# Changing a minibinder against a polyketide cyclase/dehydrase

The surface this binder covered was a mostly hydrophobic patch on a polyketide cyclase/dehydrase from Actinomycetes. Helices lined with leucine, methionine and phenylalanine met the face of a sheet there, with loops and a few acidic side chains around the edge. The binder was an 87-residue miniprotein with three helices.

Target sequence: MTVPIDPAEFLVTIKPKHTMYQTTVLDADPDTVWAEIRNVLNLVKILFGDTVGNSHWVDGGSPELVPSRYEFTMLQNQGLVQQEVAGRNEVDRSLTYRTLAPVLCLYDYVATYRVFPVTNEPGRSFLEYRREFMVTDDAAPEIVQGLMAMMDNQISVVRDYFAPPQQ

Starting binder: SSDEEKRVVMLILRNQLRRIRRQSRRLDELAREARSFSGDERREAEREIERQRRKLRRKARQYRGALADLEAGNSDGVIPAFMGLIF

Structure prediction before any mutation:
């Protein structure tokens, strides 16, 4: 090798990633569930209800395009979430989204959810929800554990949404 | 628990305010370096630095307000907002 290479281009910082894996059974068939959550903003509405504000597609995005960018705000425009659908597979009933701008102490955030059939139970589905992310160097372990606990509570909201009326 | 969620959110908000102070100091350093630029390059740098300062001031006001709400026992708005931010 006779040409110097910029050391910054070769600096590989190995940073630990945090991962979460959540599952639940849903009381609706896979096509019914997927019809609602193949549009990620519908899932946002399911999870957060009236606390979601100003959800919309941006930069020419749409519920059908991949990649496709969107934004939403929480309660009285207190925080902006900017994300992108990075992949959607209609055969697998899966969607991958990622955060475009760091939020709080989280960055490089990618999530995938997938809806599976349940063998011999055609009116039910199995939801798999995987998250990967980095946290800033100044986030104490207690902060990381607390964030993960708060994320962990979200999947039960989806389960309850698809529960039969009156229980 | 609700008390544990409040505690975690307050820790995160305090961490975020510390980060904003660090970023503000870096912008002050950049502003000093920008004085060695001239013409259009200096003007463009100064505009960008001020834009970033305004963003940081807005975020700091928001986070200080959220802390004040939590300290006063008013968590109904702050906790749901955090749930959406970590979607």
């Amino acid at each position: 090798m006779t040409v110097p290479i910029d050391p910054a281009e070769f600096l590989v910082t190995i940073k630990p990633k945090h991962t979460m894996y959540q599952t639940t059974v849903l009381d609706a068939d896979p096509d019914t569930v997927w019809a609602e959550i193949r549009n990620v903003l519908n899932l946002v509405k399911i999870l957060f209800g009236d606390t979601v504000g100003n959800s919309h597609w941006v930069d020419g995005g749409s519920p059908e395009l991949v990649p496709s960018r969107y934004e939403f705000t929480m309660l009285q425009n207190q925080g902006l979430v900017q994300q992108e659908v990075a992949g959607r597979n209609e055969v697998d009933r899966s969607l991958t989204y990622r955060t475009l701008a760091p939020v709080l102490c989280l960055y490089d955030y990618v999530a995938t959810y997938r809806v599976f059939p349940v063998t011999n139970e055609p009116g039910r589905s199995f939801l798999e929800y995987r998250r990967e992310f980095m946290v800033t160097d100044d986030a104490a372990p207690e902060i990381v554990q607390g964030l993960m606990a708060m994320m962990d509570n979200q999947i039960s909201v989806v389960r309850d949404y698809f529960a039969p009326p009156q229980q | 628990s609700s008390d544990e969620e409040k505690r975690v959110v307050m820790l995160i908000l305090r961490n975020q305010l510390r980060r904003i102070r660090r970023q503000s100091r870096r912008l002050d350093e950049l502003a000093r370096e920008a004085r060695s630029f001239s013409g259009d390059e200096r003007r463009e740098a100064e505009r960008e630095i001020e834009r970033q300062r305004r963003k940081l001031r807005r975020k700091a006001r928001q986070y200080r307000g959220a802390l004040a709400d939590l300290e006063a026992g008013n968590s109904d708005g702050v906790i749901p907002a955090f749930m959406g931010l970590i979607f």

Nothing here was measured in a lab, so every structure and every outcome is a computed prediction.

In the starting model, the binder's first helix lay along the target helix that carries E142, I143, L147 and M150. Its second helix touched the target near Q78, while its third helix and final residue, F87, reached in among the target's hydrophobic side chains. Each mutant was made from the best design so far, called the parent, and compared with it. All changes were in the binder.

## G84S

Replacing the glycine at position 84, in the third helix, with serine was predicted to be damaging. G84 had only grazed the target's F48, F72, M74 and V81, whereas the serine rested against F48. Glycine has no side chain, so it can sit where there is almost no room. Even a small hydroxyl group may have crowded this spot, or found no polar partner among such oily neighbours. The parent kept its glycine.

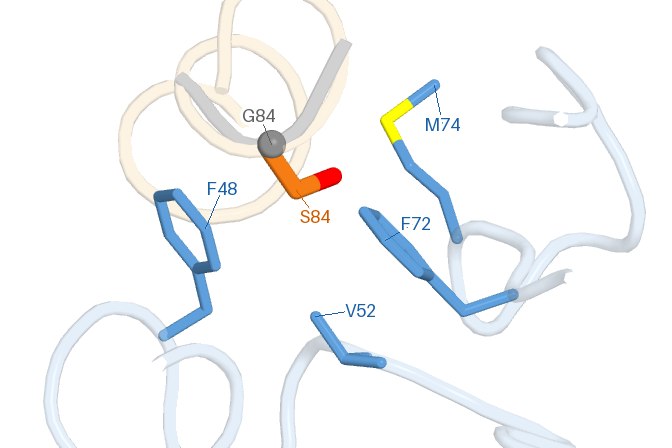
G84S beside the target's F48, V52, F72 and M74, with the old side chain in gray, the new one in orange and target residues in blue. In every panel, a dashed line is a polar contact in that particular model; the discussion ignores those that don't recur across predictions.

## Q62H

Q62H, in the second helix, was predicted to be tolerated, with no real gain or loss. The glutamine had leaned on the target's Q78 and formed a hydrogen bond with its backbone. Histidine also lay against Q78 and hydrogen-bonded to that residue. Both side chains can donate and accept hydrogen bonds, which probably let one stand in for the other. With no improvement, the change was not kept.

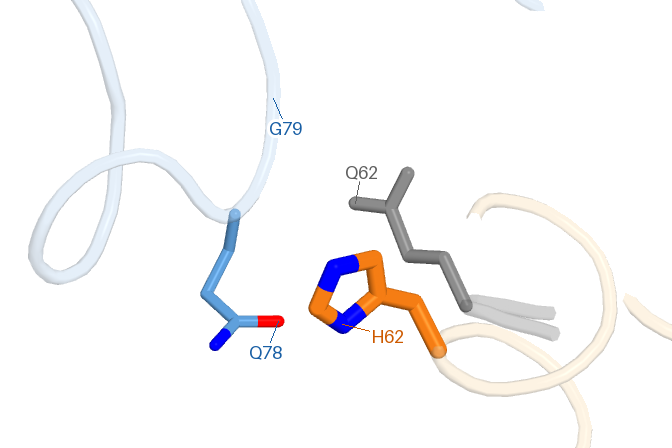
Q62H next to the target's Q78 and G79.

## I12L

Swapping isoleucine for leucine at position 12, in the first helix, was predicted to be advantageous. I12 had nestled among the target's L104, I143 and L147. Leucine held on to all of them and reached C105 as well. Elsewhere, the binder's E5 settled against the target's M150, and its Q62 gained a hydrogen bond to the backbone of the target's N77.

The two side chains are the same size, but leucine branches one carbon farther from the backbone and is generally more comfortable in a helix. That shape may have fitted the gap between the target's loop and helix more closely. This mutant became the parent.

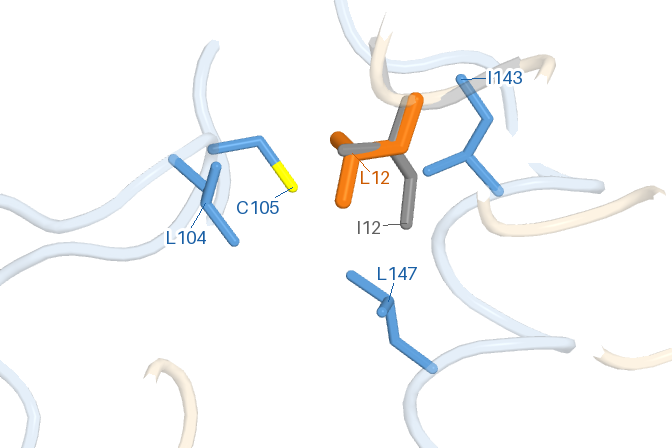
I12L among the target's L104, C105, I143 and L147.

## F82V

The model predicted an advantage for F82V, in the third helix. The phenylalanine had pressed against the target's L104, which the smaller valine hardly reached. Other binder residues made new contacts, however: V8 with the target's L147, M83 with M151, and I86 with L104. A hydrogen bond from the backbone of M83 to the target's Q154 disappeared.

One reading is that the bulky ring had kept its neighbours from seating fully, so that trimming it helped the interface as a whole. F82V joined I12L in the parent.

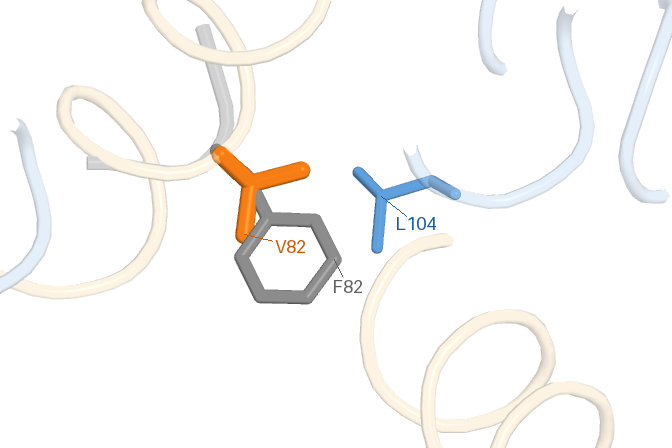
F82V beside the target's L104.

## R22K

Lysine in place of R22, farther along the first helix, was predicted to be tolerated and left the design about level with its parent. The arginine had lain against the target's D138 and formed a salt bridge with it. Lysine carried the same charge but made no lasting contact with the target. Salt bridges at the edge of an interface compete with water and often contribute little, which may be why this one was not missed. The parent retained R22.

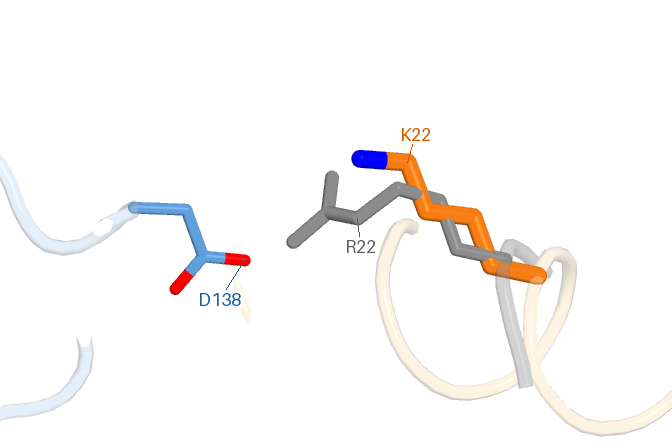
R22K near the target's D138.

## N15F

N15F put an aromatic ring into the first helix, and the predicted effect was damaging. The asparagine had touched the target's I143 and hydrogen-bonded to the backbone of D138. Phenylalanine lay against D138, A139 and I143, but could not make that bond. The binder's R19 picked up a hydrogen bond to the backbone of the target's L104, while its V8 lost touch with L147.

A wider spread of contacts was not enough here. The likely explanation is that a short amide matched the target's loop backbone in a way the large ring could not. The change was dropped.

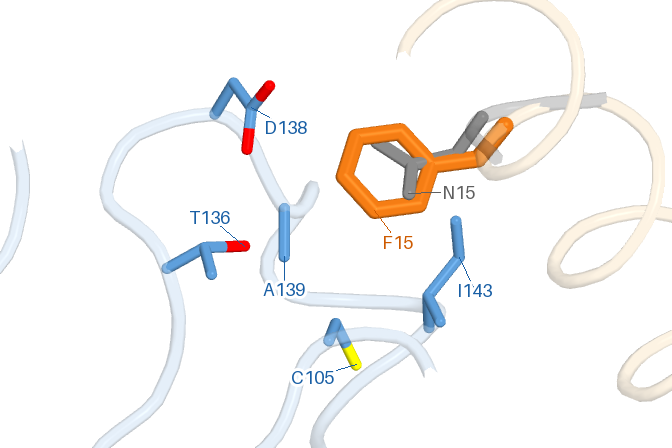
N15F with the target's C105, T136, D138, A139 and I143.

## V82G+L85I

Together, V82G and L85I in the third helix were predicted to be severely damaging. The model could no longer place the binder with confidence, so there were no new contacts to inspect. In the parent, V82 had only brushed the target's L104, but L85 had been surrounded by M74, L75, G79, V103 and L104.

Glycine may have loosened the helix, and isoleucine may have been the wrong shape for the space that leucine filled. The pair did not reveal which change mattered more, and neither was kept.

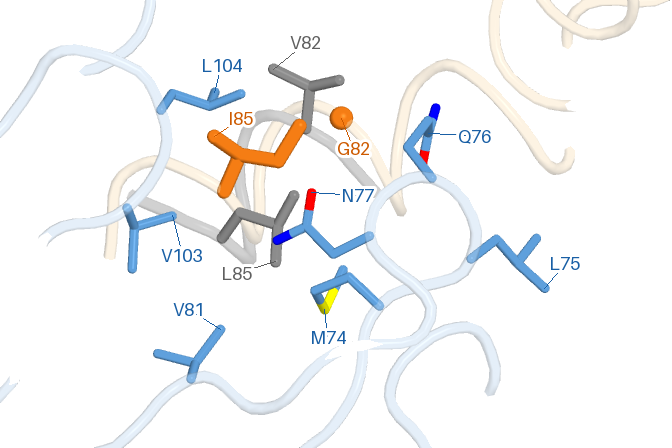
V82G+L85I with the target's M74, L75, Q76, N77, V81, V103 and L104.

## E5L+V9L

Placing leucines one turn apart near the start of the first helix, as E5L+V9L, was predicted to be highly damaging. Both original side chains had rested on the target's M150, and the mutant had no reliable bound arrangement. Leucine is usually a good partner for methionine, so the parent's contacts do not explain a loss this large. Extra bulk at position 9 is one possibility, but that change was not tested alone. The parent stayed as it was.

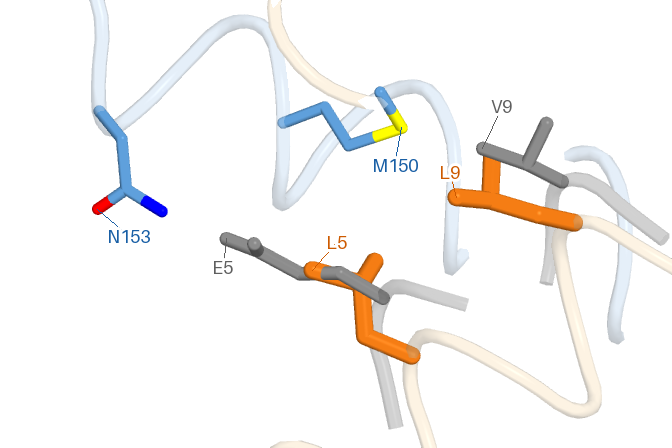
E5L+V9L near the target's M150 and N153.

## E5Q

For E5Q, the prediction was a tolerated change that made essentially no difference. Glutamine lay against the target's M150 just as glutamate had. The two have nearly the same shape and differ mainly in charge, which suggests that this contact did not depend on a negative charge. Glutamate remained in the parent.

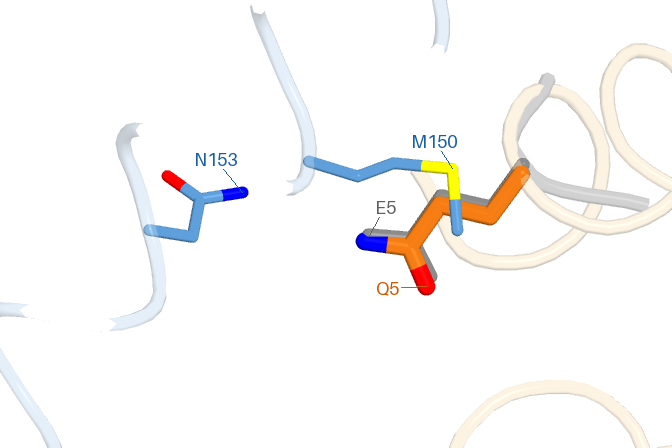
E5Q beside the target's M150 and N153.

## L85P

A proline at position 85, in the third helix, was predicted to be damaging. Leucine had spanned the target's M74, L75, G79, V103 and L104, while proline met only V81 and V103. Its neighbours shifted too. The binder's M83 traded the target's M151 for L147, and its I86 gained contact with V103 and a hydrogen bond from its own backbone to Y109. The binder's V8 lost the target's L147, and its F87 lost F72.

Proline is compact and lacks the backbone NH that a helix normally uses, so it probably both underfilled the site and distorted the helix. L85 stayed.

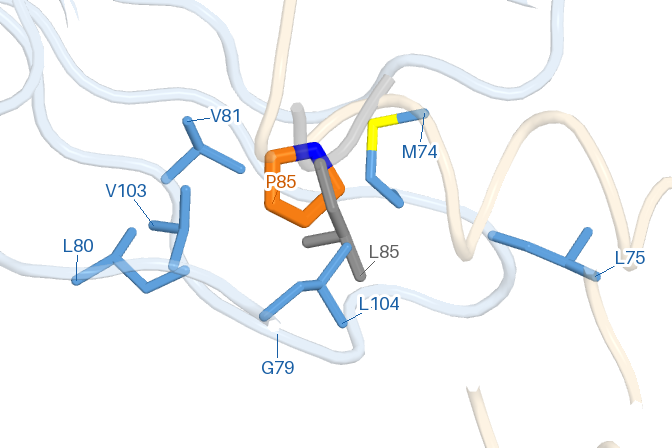
L85P among the target's M74, L75, G79, L80, V81, V103 and L104.

## N15R+Y63G

Combining N15R in the first helix with Y63G in the second was predicted to be very damaging. No trustworthy placement on the target emerged. In the parent, N15 had supplied its hydrogen bond to the backbone of the target's D138 and touched I143, while Y63 had rested on L104.

Arginine may have been too long to take over the asparagine's role, and glycine both removed a ring and could have weakened the second helix. The blame could not be divided between them, and both were discarded.

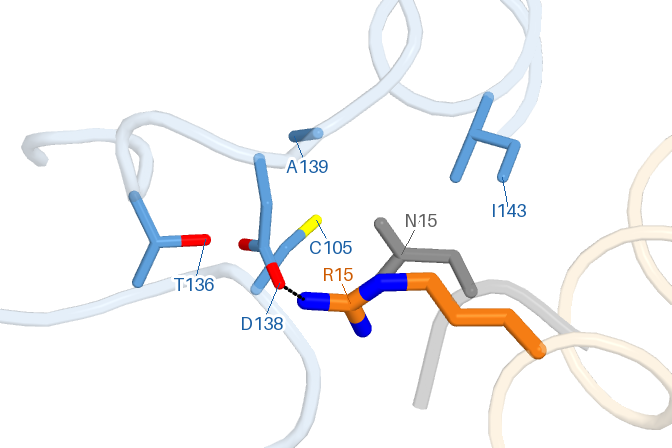
N15R with the target's C105, T136, D138, A139 and I143.

## Y63H

On its own, Y63H was predicted to be tolerated, faring much like the parent. Histidine made only glancing contact with the target's L104, where tyrosine had sat firmly. The binder's I86 also lost L104, while its L30 gained contact with the target's V3. Close packing from position 63 therefore seemed dispensable, at least with a smaller ring still in place. The tyrosine was retained.

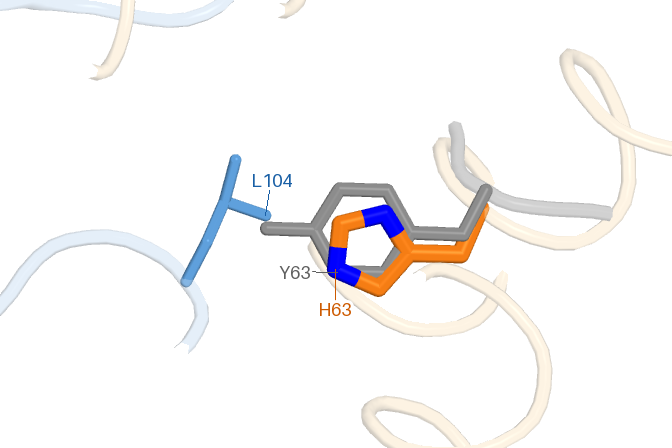
Y63H beside the target's L104.

## N15K

Changing N15 to lysine was predicted to be damaging. Lysine lay against the target's D138, but the hydrogen bond to that residue's backbone and the contact with I143 were gone. Earlier in the same binder helix, R7 lost its salt bridge to the target's E142, and L11 lost contact with E142 too.

A positive charge next to an aspartate looks attractive, yet no salt bridge appeared at position 15. As with phenylalanine, the result suggested that asparagine's short reach and backbone hydrogen bond were hard to replace. The change was not kept.

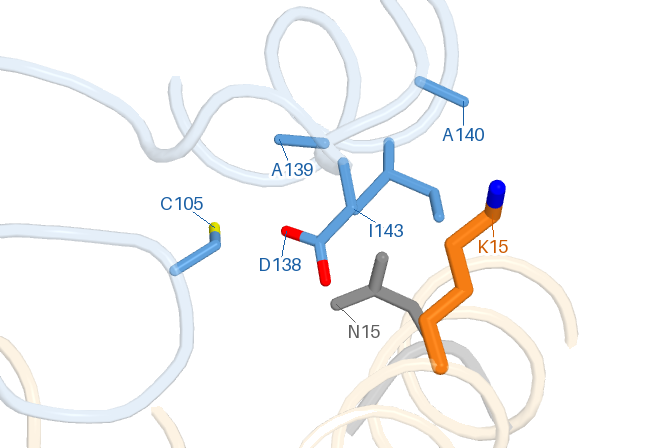
N15K with the target's C105, D138, A139, A140 and I143.

## P80I+A81S

The neighbouring third-helix changes P80I and A81S were predicted to be advantageous as a pair. Proline had touched the target's T51, and isoleucine kept that contact while extending to F48. Serine stayed against the target's M74 and L75, as alanine had, and added a hydrogen bond to the backbone of L75.

One change thus offered more hydrophobic surface, and the other a small polar group within reach of the target's main chain. Either or both could have produced the gain, since they were not tested separately. Both entered the parent.

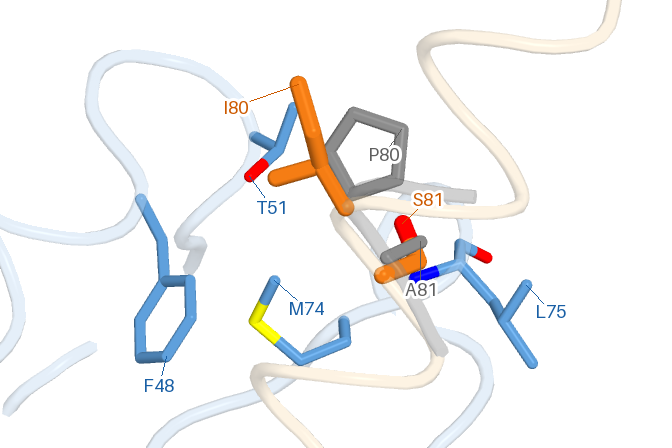
P80I+A81S with the target's F48, T51, M74 and L75.

## E5K+F87L

E5K+F87L, which altered both ends of the binder, was predicted to be damaging. Lysine rested on the target's M150 as glutamate had. F87 had been enclosed by the target's V40, L43, V44, L47, F48, F72 and Y97, and leucine no longer reached V40, L43 or L47. Its backbone kept a hydrogen bond to the target's Q83 and added one to Y109. Elsewhere, the binder's D69 hydrogen-bonded to the target's Q76, and its M83 met Q154.

An underfilled pocket at position 87 is a plausible cause, though the charge reversal at position 5 could also have contributed. Neither change was carried forward.

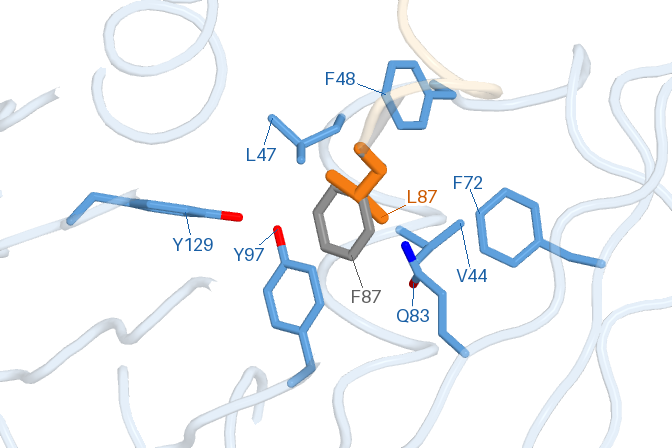
F87L among the target's V44, L47, F48, F72, Q83, Y97 and Y129.

## L27E

Glutamate at position 27, in the first helix, was predicted to be tolerated and brought no clear shift either way. Neither the leucine nor its replacement made a persistent contact with the target. That distance from the action probably explains why a switch from hydrophobic to charged mattered so little. The parent was left unchanged.

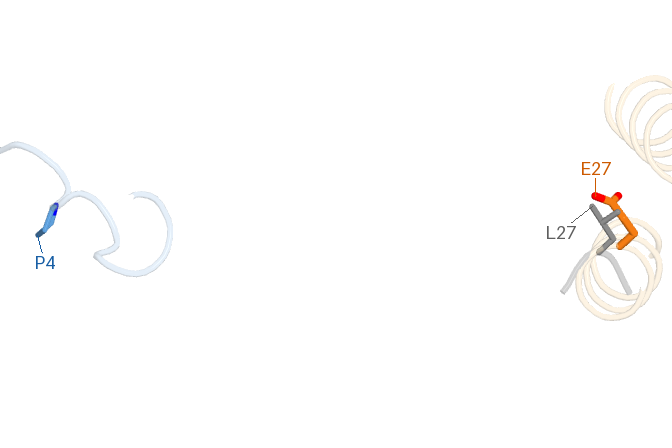
L27E near the target's P4.

## The final design

The best design carried I12L, P80I, A81S and F82V. It was predicted to be far better than the starting binder, and its interface was modelled with confidence.

Final binder: SSDEEKRVVMLLLRNQLRRIRRQSRRLDELAREARSFSGDERREAEREIERQRRKLRRKARQYRGALADLEAGNSDGVIISVMGLIF

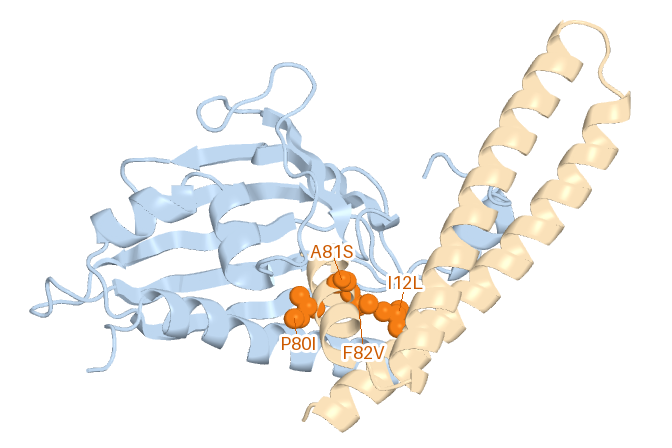
The whole final complex, with the target in pale blue, the binder in pale orange and the side chains that differ from the start as orange spheres.

## What this target wants from a binder

The predictions favored well-fitted hydrophobic side chains at the centre of the interface. On the binder's third helix and tail, that meant phenylalanine at 87 in the pocket around the target's V44, F48 and F72, and leucine at 85 between M74 and L104. The binder's M83 and I86 covered the target's M150, M151 and L147, though neither was varied. Space seemed limited nearby, with glycine preferred to serine at 84 and valine to phenylalanine at 82. Isoleucine at 80 and serine at 81 were favored as a pair.

On the binder's first helix, the models favored leucine at 12, between the target's L104 and L147, and asparagine at 15, bonded to the backbone of D138. Binder positions 5, 22, 27, 62 and 63 each accepted the single change tried there, without a predicted gain.

The predictions argued against long or bulky side chains at 15, proline at 85 and serine at 84. They also disfavored V82G+L85I, E5L+V9L, N15R+Y63G and E5K+F87L as combinations. Overall, they favored side chains that matched the shape of each site, and polar groups placed to meet the target's backbone, over simply adding bulk or charge.